The target is a GYD domain-containing protein from unclassified candidate division Zixibacteria.

Target sequence: MATFIMAMTINPNAKKMHADLSQQVNNSFEVFALNNIKLSSLYATLGRYDYLAIFETADQAVAFRTASMINSKGILETETWPVIPYDEFSKLIL

Starting nanobody, numbered sequentially along the chain: QVQLVESGGALVQPGGSLRLSCAASGFTSGILSIRWYRQAPGKEREWVAAIFYVIPTTTYEDSVKGRFTISRDDARNTVYLQMNSLKPEDTAVYYCAATRMLTSGEPPVPDGGYHWGQGTQVTVSS

Predicted structure:
């Protein structure tokens, strides 16, 4: 299982174009469930990003598909990062 | 271990009211949405209403807007569909469906990631 963080921002055009923005954002989050993603956490954030999701998958292709599906809806723009715990990372560099 | 159980379906006269319940159990992680669908005889299942948990909001199909209200009771882990001003066209089997976060060790959810209840019959006699 590999861990990913997806950082999401609401597309500025979506804010202008969608009267039902909350529903459209919720529909974008449904992509995780529809792809059977192990979504461990979902956060609202203050600052540059609006939402962060922490998820796990055994297959990198699933992470790409999930990000592509969310981006294609045109509501959220995403940045997706593979991550490992710091103690695992430290073993790689020592 | 995830279950949805609908209840409250009955025979009612036109203009009457009915409250359906969708009791959720076995959800160890967060629910994303609960939705009501209905299926009339000889017709395809159609969406009726949804309640979303992450960004709290409710949405309705146009033909039920103003007559139906979806709500939740978190203490009882139950979602309700209050149906007022019922019409013969509302006659159907009503299903609730849920999407949720998966946790480690849980199997994939069949049916495209939706958990479904068994349905409850609503009959509006003319």

Every structure and every verdict on binding here comes from computation, not measurement.

The first mutant is T59->L/M101->S, made on the starting nanobody as template. T59, in CDR2, rests against the target's Q23, and M101, in CDR3, against its L39. Due to these mutations, the predicted interaction is undermined. No reliable binding mode emerges, though serine is plausibly too short and polar to cover a leucine as methionine does.

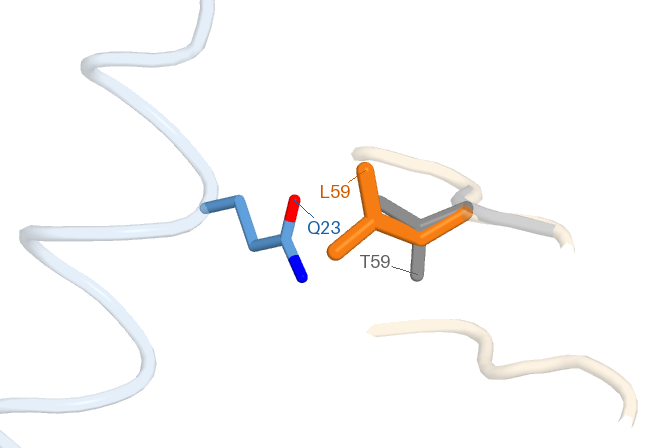
T59->L overlaid on the template's pose, with the old side chain gray, the new one orange and target Q23 blue. These views use one predicted model apiece and draw its polar contacts as dashes; the text follows the consensus of the predictions, so the two can differ.

I55->R changes a CDR2 residue that lies against S22 and V25 of the target helix and hydrogen bonds to N26 through backbone. Basically, the mutation pushes predicted binding downward. The arginine cannot be placed with confidence; a long, charged side chain probably suits this spot less than a compact hydrophobic one.

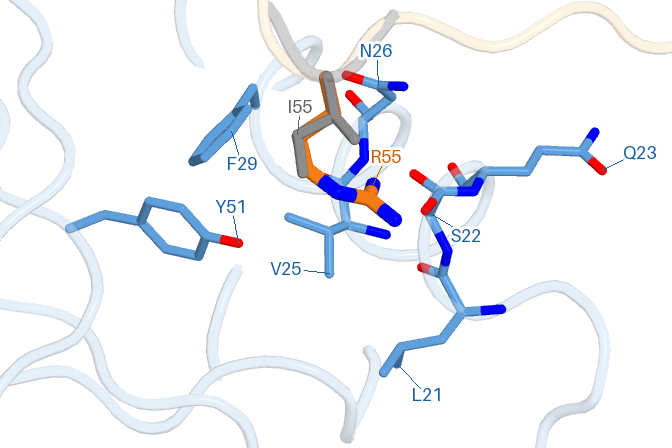
I55->R overlaid on the template's pose, with target residues including S22, V25 and N26.

T59->Y/M101->V/T103->Q alters the residues facing target Q23 and L39, plus one that grazes target K38. This mutant should bind less tightly than the template. Its placement is uncertain, and although it again shortens M101, the loss could come from any of the three.

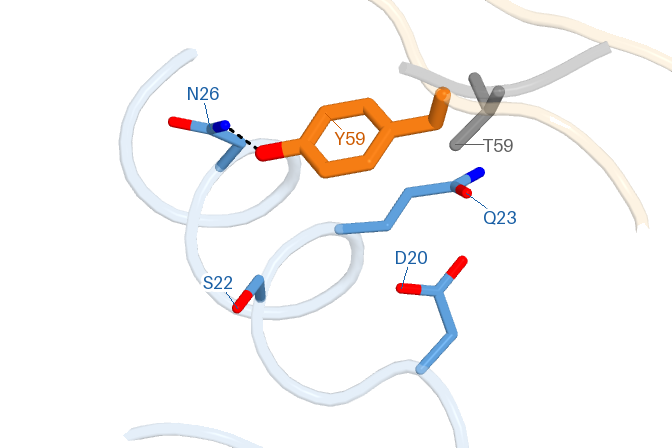
T59->Y with target D20, S22, Q23 and N26.

I55->S/T99->H/E106->Y replaces the isoleucine on the helix and two CDR3 residues: T99 hydrogen bonds to target E30 and leans on E30 and A33, while E106 has a backbone hydrogen bond with target K38. With these mutations, the binder likely ranks below the template. There is no dependable pose, but losing the isoleucine's nonpolar surface may contribute.

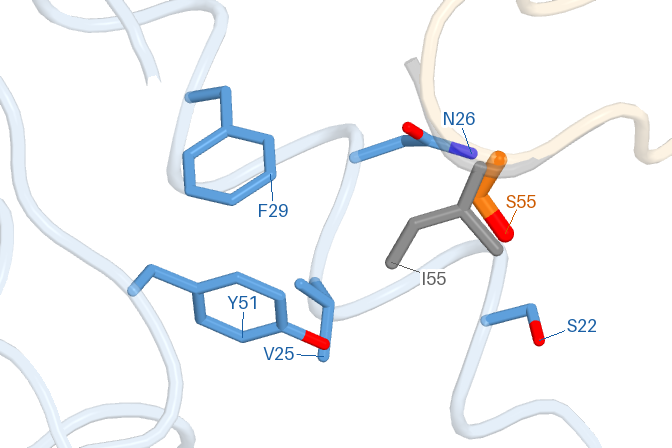
I55->S overlaid on the template's pose, with target S22, V25, N26, F29 and Y51.

In F52->T/T103->N/Y114->W, the outgoing F52 covers target Q23 and N26, T103 brushes K38, and Y114 sits on L34. Upon mutation, the complex is predicted to form less readily. The new contacts are unresolved, though threonine could hardly span as much helix as the phenyl ring.

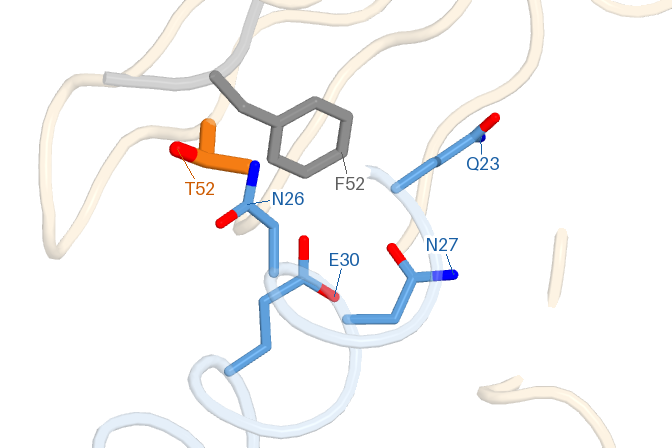
F52->T with target Q23, N26, N27 and E30.

T59->Q changes only the threonine beside target Q23. When it is applied, contact with the target should weaken. The model settles on no clear arrangement, so why glutamine does worse next to a polar partner is unexplained.

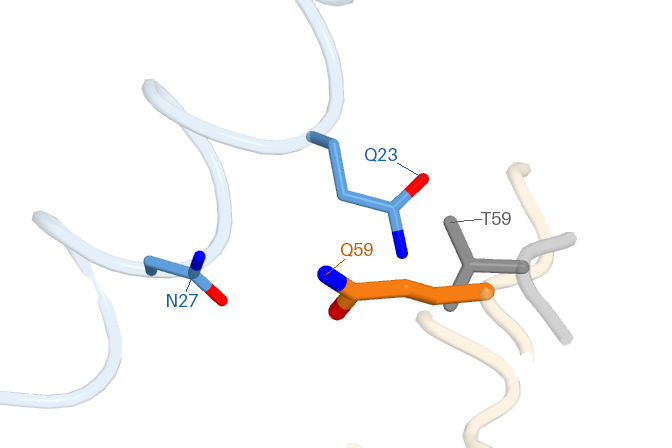
T59->Q with target Q23 and N27.

R100->N/E106->S removes two CDR3 charges, at a residue that just reaches target A33 and the one bonded through backbone to target K38. Due to this pair, the modelled interaction is undermined. No trustworthy geometry shows why, and the starting nanobody remains the template.

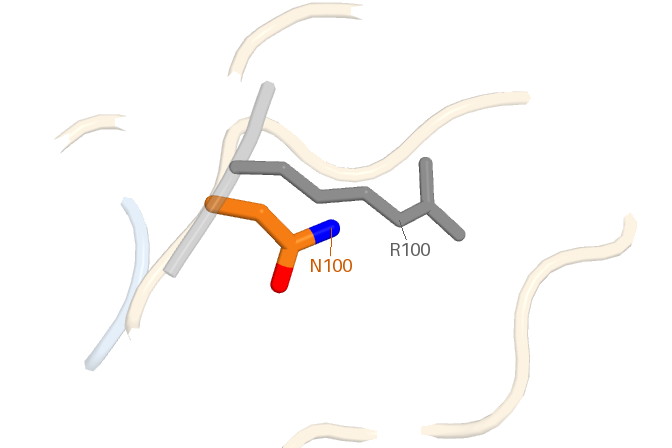
R100->N, with no target residue near enough to draw.

R100->Q replaces that same arginine at the edge of target A33, this time alone. Basically, it pushes predicted binding upward, and the mutant becomes the template. Q100 also only skims A33, so contacts do not explain the gain; an effect on loop shape or charge is possible.

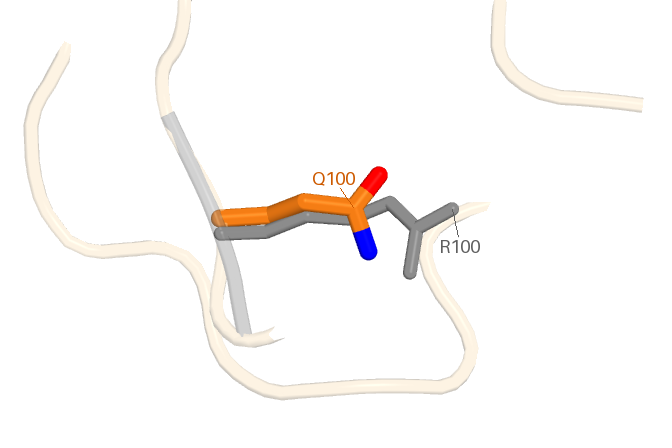
R100->Q, with no target residue near enough to draw.

E106->Q/V109->L changes two CDR3 residues with backbone hydrogen bonds to target K38 and N36, respectively. The mutant should bind far less tightly than the template. It has no convincing pose. Side chains can shape a loop even when the bonding runs through backbone, so CDR3 may be displaced.

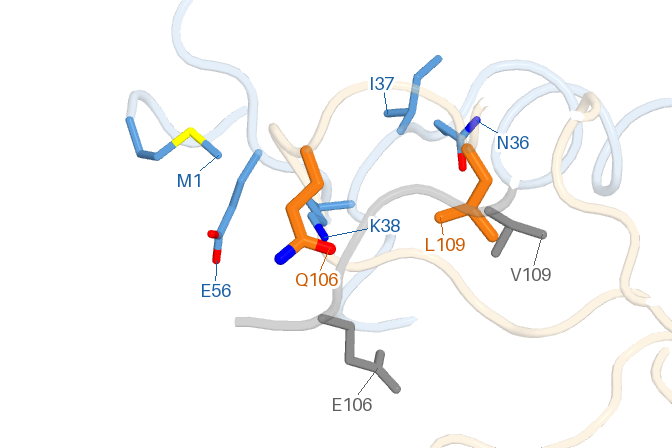
E106->Q/V109->L overlaid on the template's pose, with target residues including N36, I37 and K38.

Next is L32->F/S104->A/E106->D. L32, in CDR1, touches target E30, S104 hydrogen bonds to target E56, and E106 holds the backbone link to K38. With these mutations, the binder likely ranks above the template, and all three are carried forward. The binder's F32 now spreads over target F29, E30 and A33, and D106 keeps the K38 bond. A104 gives up E56 and merely grazes K38, while binder P108 leaves target N36. The ring's broader hydrophobic contact may outweigh those losses, though this mutant does not isolate it.

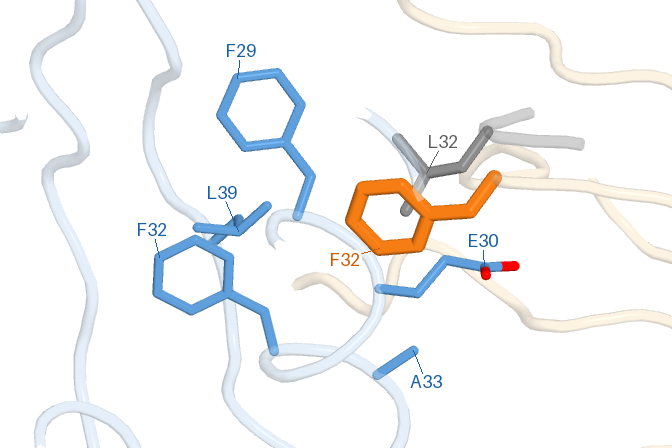
L32->F with the target's F29, E30, F32, A33 and L39.

F32->L/F52->G removes two binder rings, one over target F29, E30 and A33, the other over Q23 and N26. Upon this change, the complex is expected to form far less readily. No reliable pose remains, plausibly because so much packing against the helix goes at once.

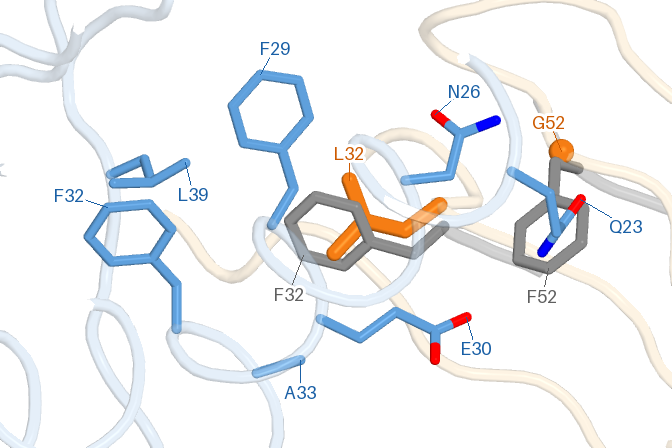
F32->L/F52->G with target residues including Q23, N26, F29, E30 and A33.

T57->A/T59->N/Y114->L changes the residues resting on target S22, Q23 and L34, respectively. When it is applied, predicted binding persists about unchanged, and the template stays. N59 keeps its packing and hydrogen bonds to target D20 and Q23, whereas A57 only brushes S22 and N26, and L114 finds no steady partner. Binder I55 also picks up target Y51, and L102 picks up K38. The gains and losses may simply cancel.

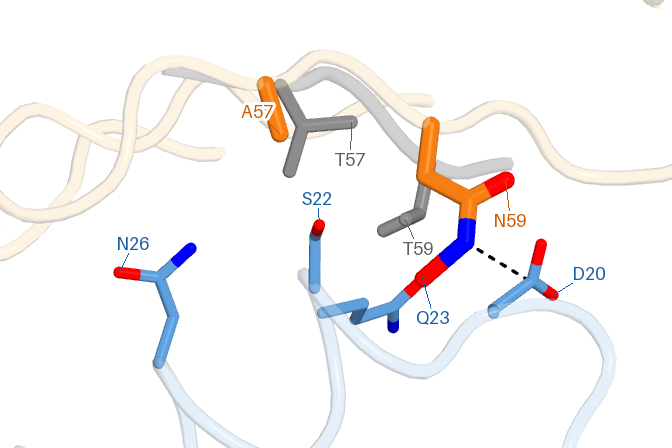
T57->A/T59->N with target D20, S22, Q23 and N26.

F32->R/T57->Q replaces the ring over target F29, E30 and A33 and the threonine on S22. Due to these mutations, the predicted interaction is severely undermined. Neither new side chain can be located reliably. Arginine might in principle pair with E30, but it is probably a poor match for the nonpolar F29 and A33.

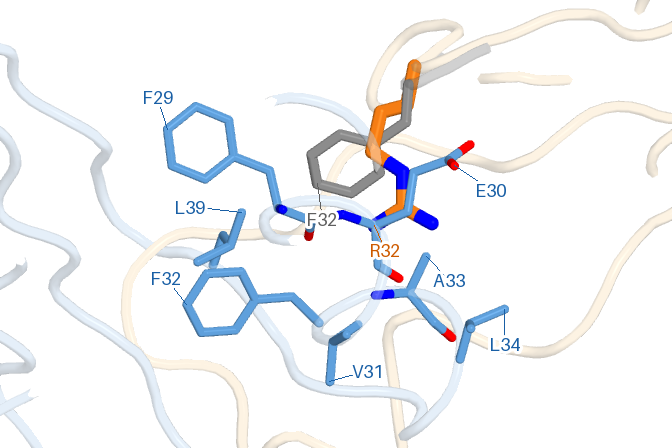
F32->R overlaid on the template's pose, with target residues including F29, E30 and A33.

In S33->L/T59->V, the original S33 of CDR1 hydrogen bonds to target E30, and T59 touches Q23. Basically, the pair pushes predicted binding sharply downward. The pose is uncertain, but leucine has no hydroxyl to offer E30 and might crowd that glutamate's salt bridge with binder R35.

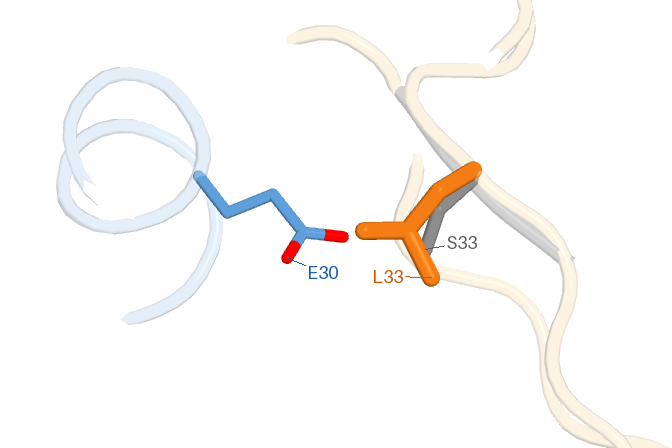
S33->L overlaid on the template's pose, with target E30.

F52->Y/T99->L adds a hydroxyl to the ring on target Q23 and N26, and replaces a threonine that both touches and hydrogen bonds to E30. This mutant should bind more tightly than the template, and takes its place. Y52 keeps the old contacts, reaches target E30 and hydrogen bonds to N27. L99 loses the hydrogen bond but lies across E30, A33 and L34, and binder L102 gains contact with K38. Fuller coverage of the helix is the likely benefit, and either mutation or both could supply it.

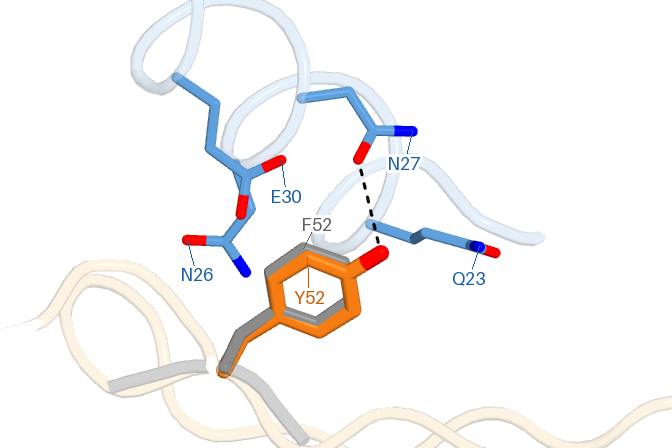
F52->Y with target Q23, N26, N27 and E30.

F32->L/V109->P changes the ring that now spans target F29, E30, A33 and L39, and the valine bonded through backbone to N36. With these mutations, the binder likely ranks far below the template. L32 makes only glancing contact with F29, E30 and A33, and P109 with N36. Leucine offers less surface, and proline lacks a backbone NH and constrains the loop, so both may contribute.

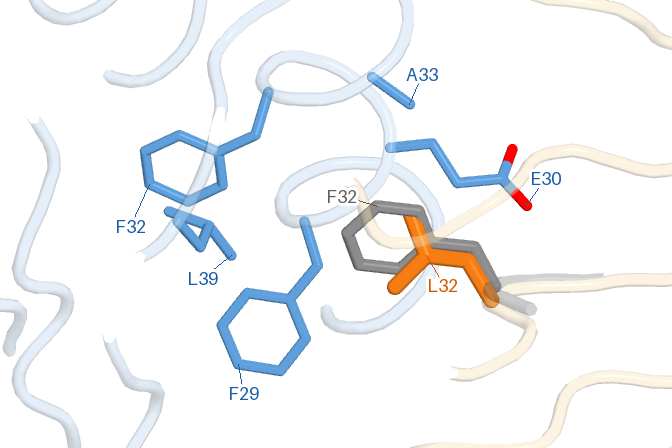
F32->L with the target's F29, E30, F32, A33 and L39.

The best design carries L32->F/F52->Y/T99->L/R100->Q/S104->A/E106->D. It is predicted to bind far better than the starting nanobody, with moderate confidence in the modelled interface.

Its sequence is: QVQLVESGGALVQPGGSLRLSCAASGFTSGIFSIRWYRQAPGKEREWVAAIYYVIPTTTYEDSVKGRFTISRDDARNTVYLQMNSLKPEDTAVYYCAALQMLTAGDPPVPDGGYHWGQGTQVTVSS

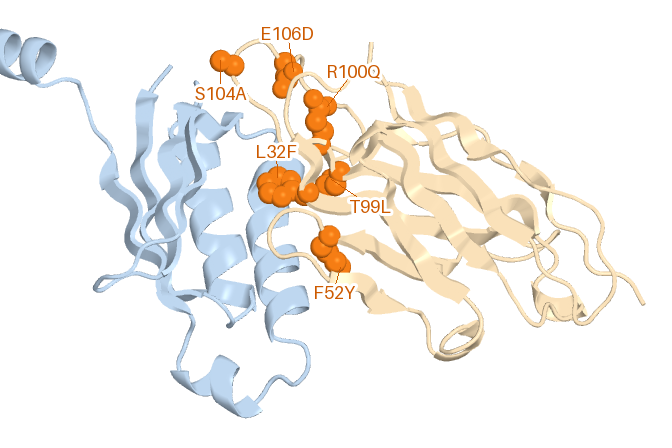
The final complex, with the target pale blue, the binder pale orange and side chains that differ from the start as orange spheres.

The predictions favor a binder that covers the target's helical face from S22 to L34. That means aromatic rings at binder positions 32 and 52, with phenylalanine on the patch around target F29 and A33 and tyrosine reaching N27, alongside aliphatic I55 and L99. Within this packing, target E30 keeps polar partners in binder S33 and R35. CDR3 holds the adjoining loop and strand, with M101 against target L39 and backbone hydrogen bonds linking L102, D106 and V109 to L39, K38 and N36. Glutamine is preferred to arginine at binder position 100, despite making little contact.

The clearest things to avoid are arginine at 55 and glutamine at 59, each unfavorable alone. On the less direct evidence of combined mutations, the predictions also discourage removing either ring, shortening M101, putting a bulky hydrophobic residue at 33, or replacing V109 with leucine or proline.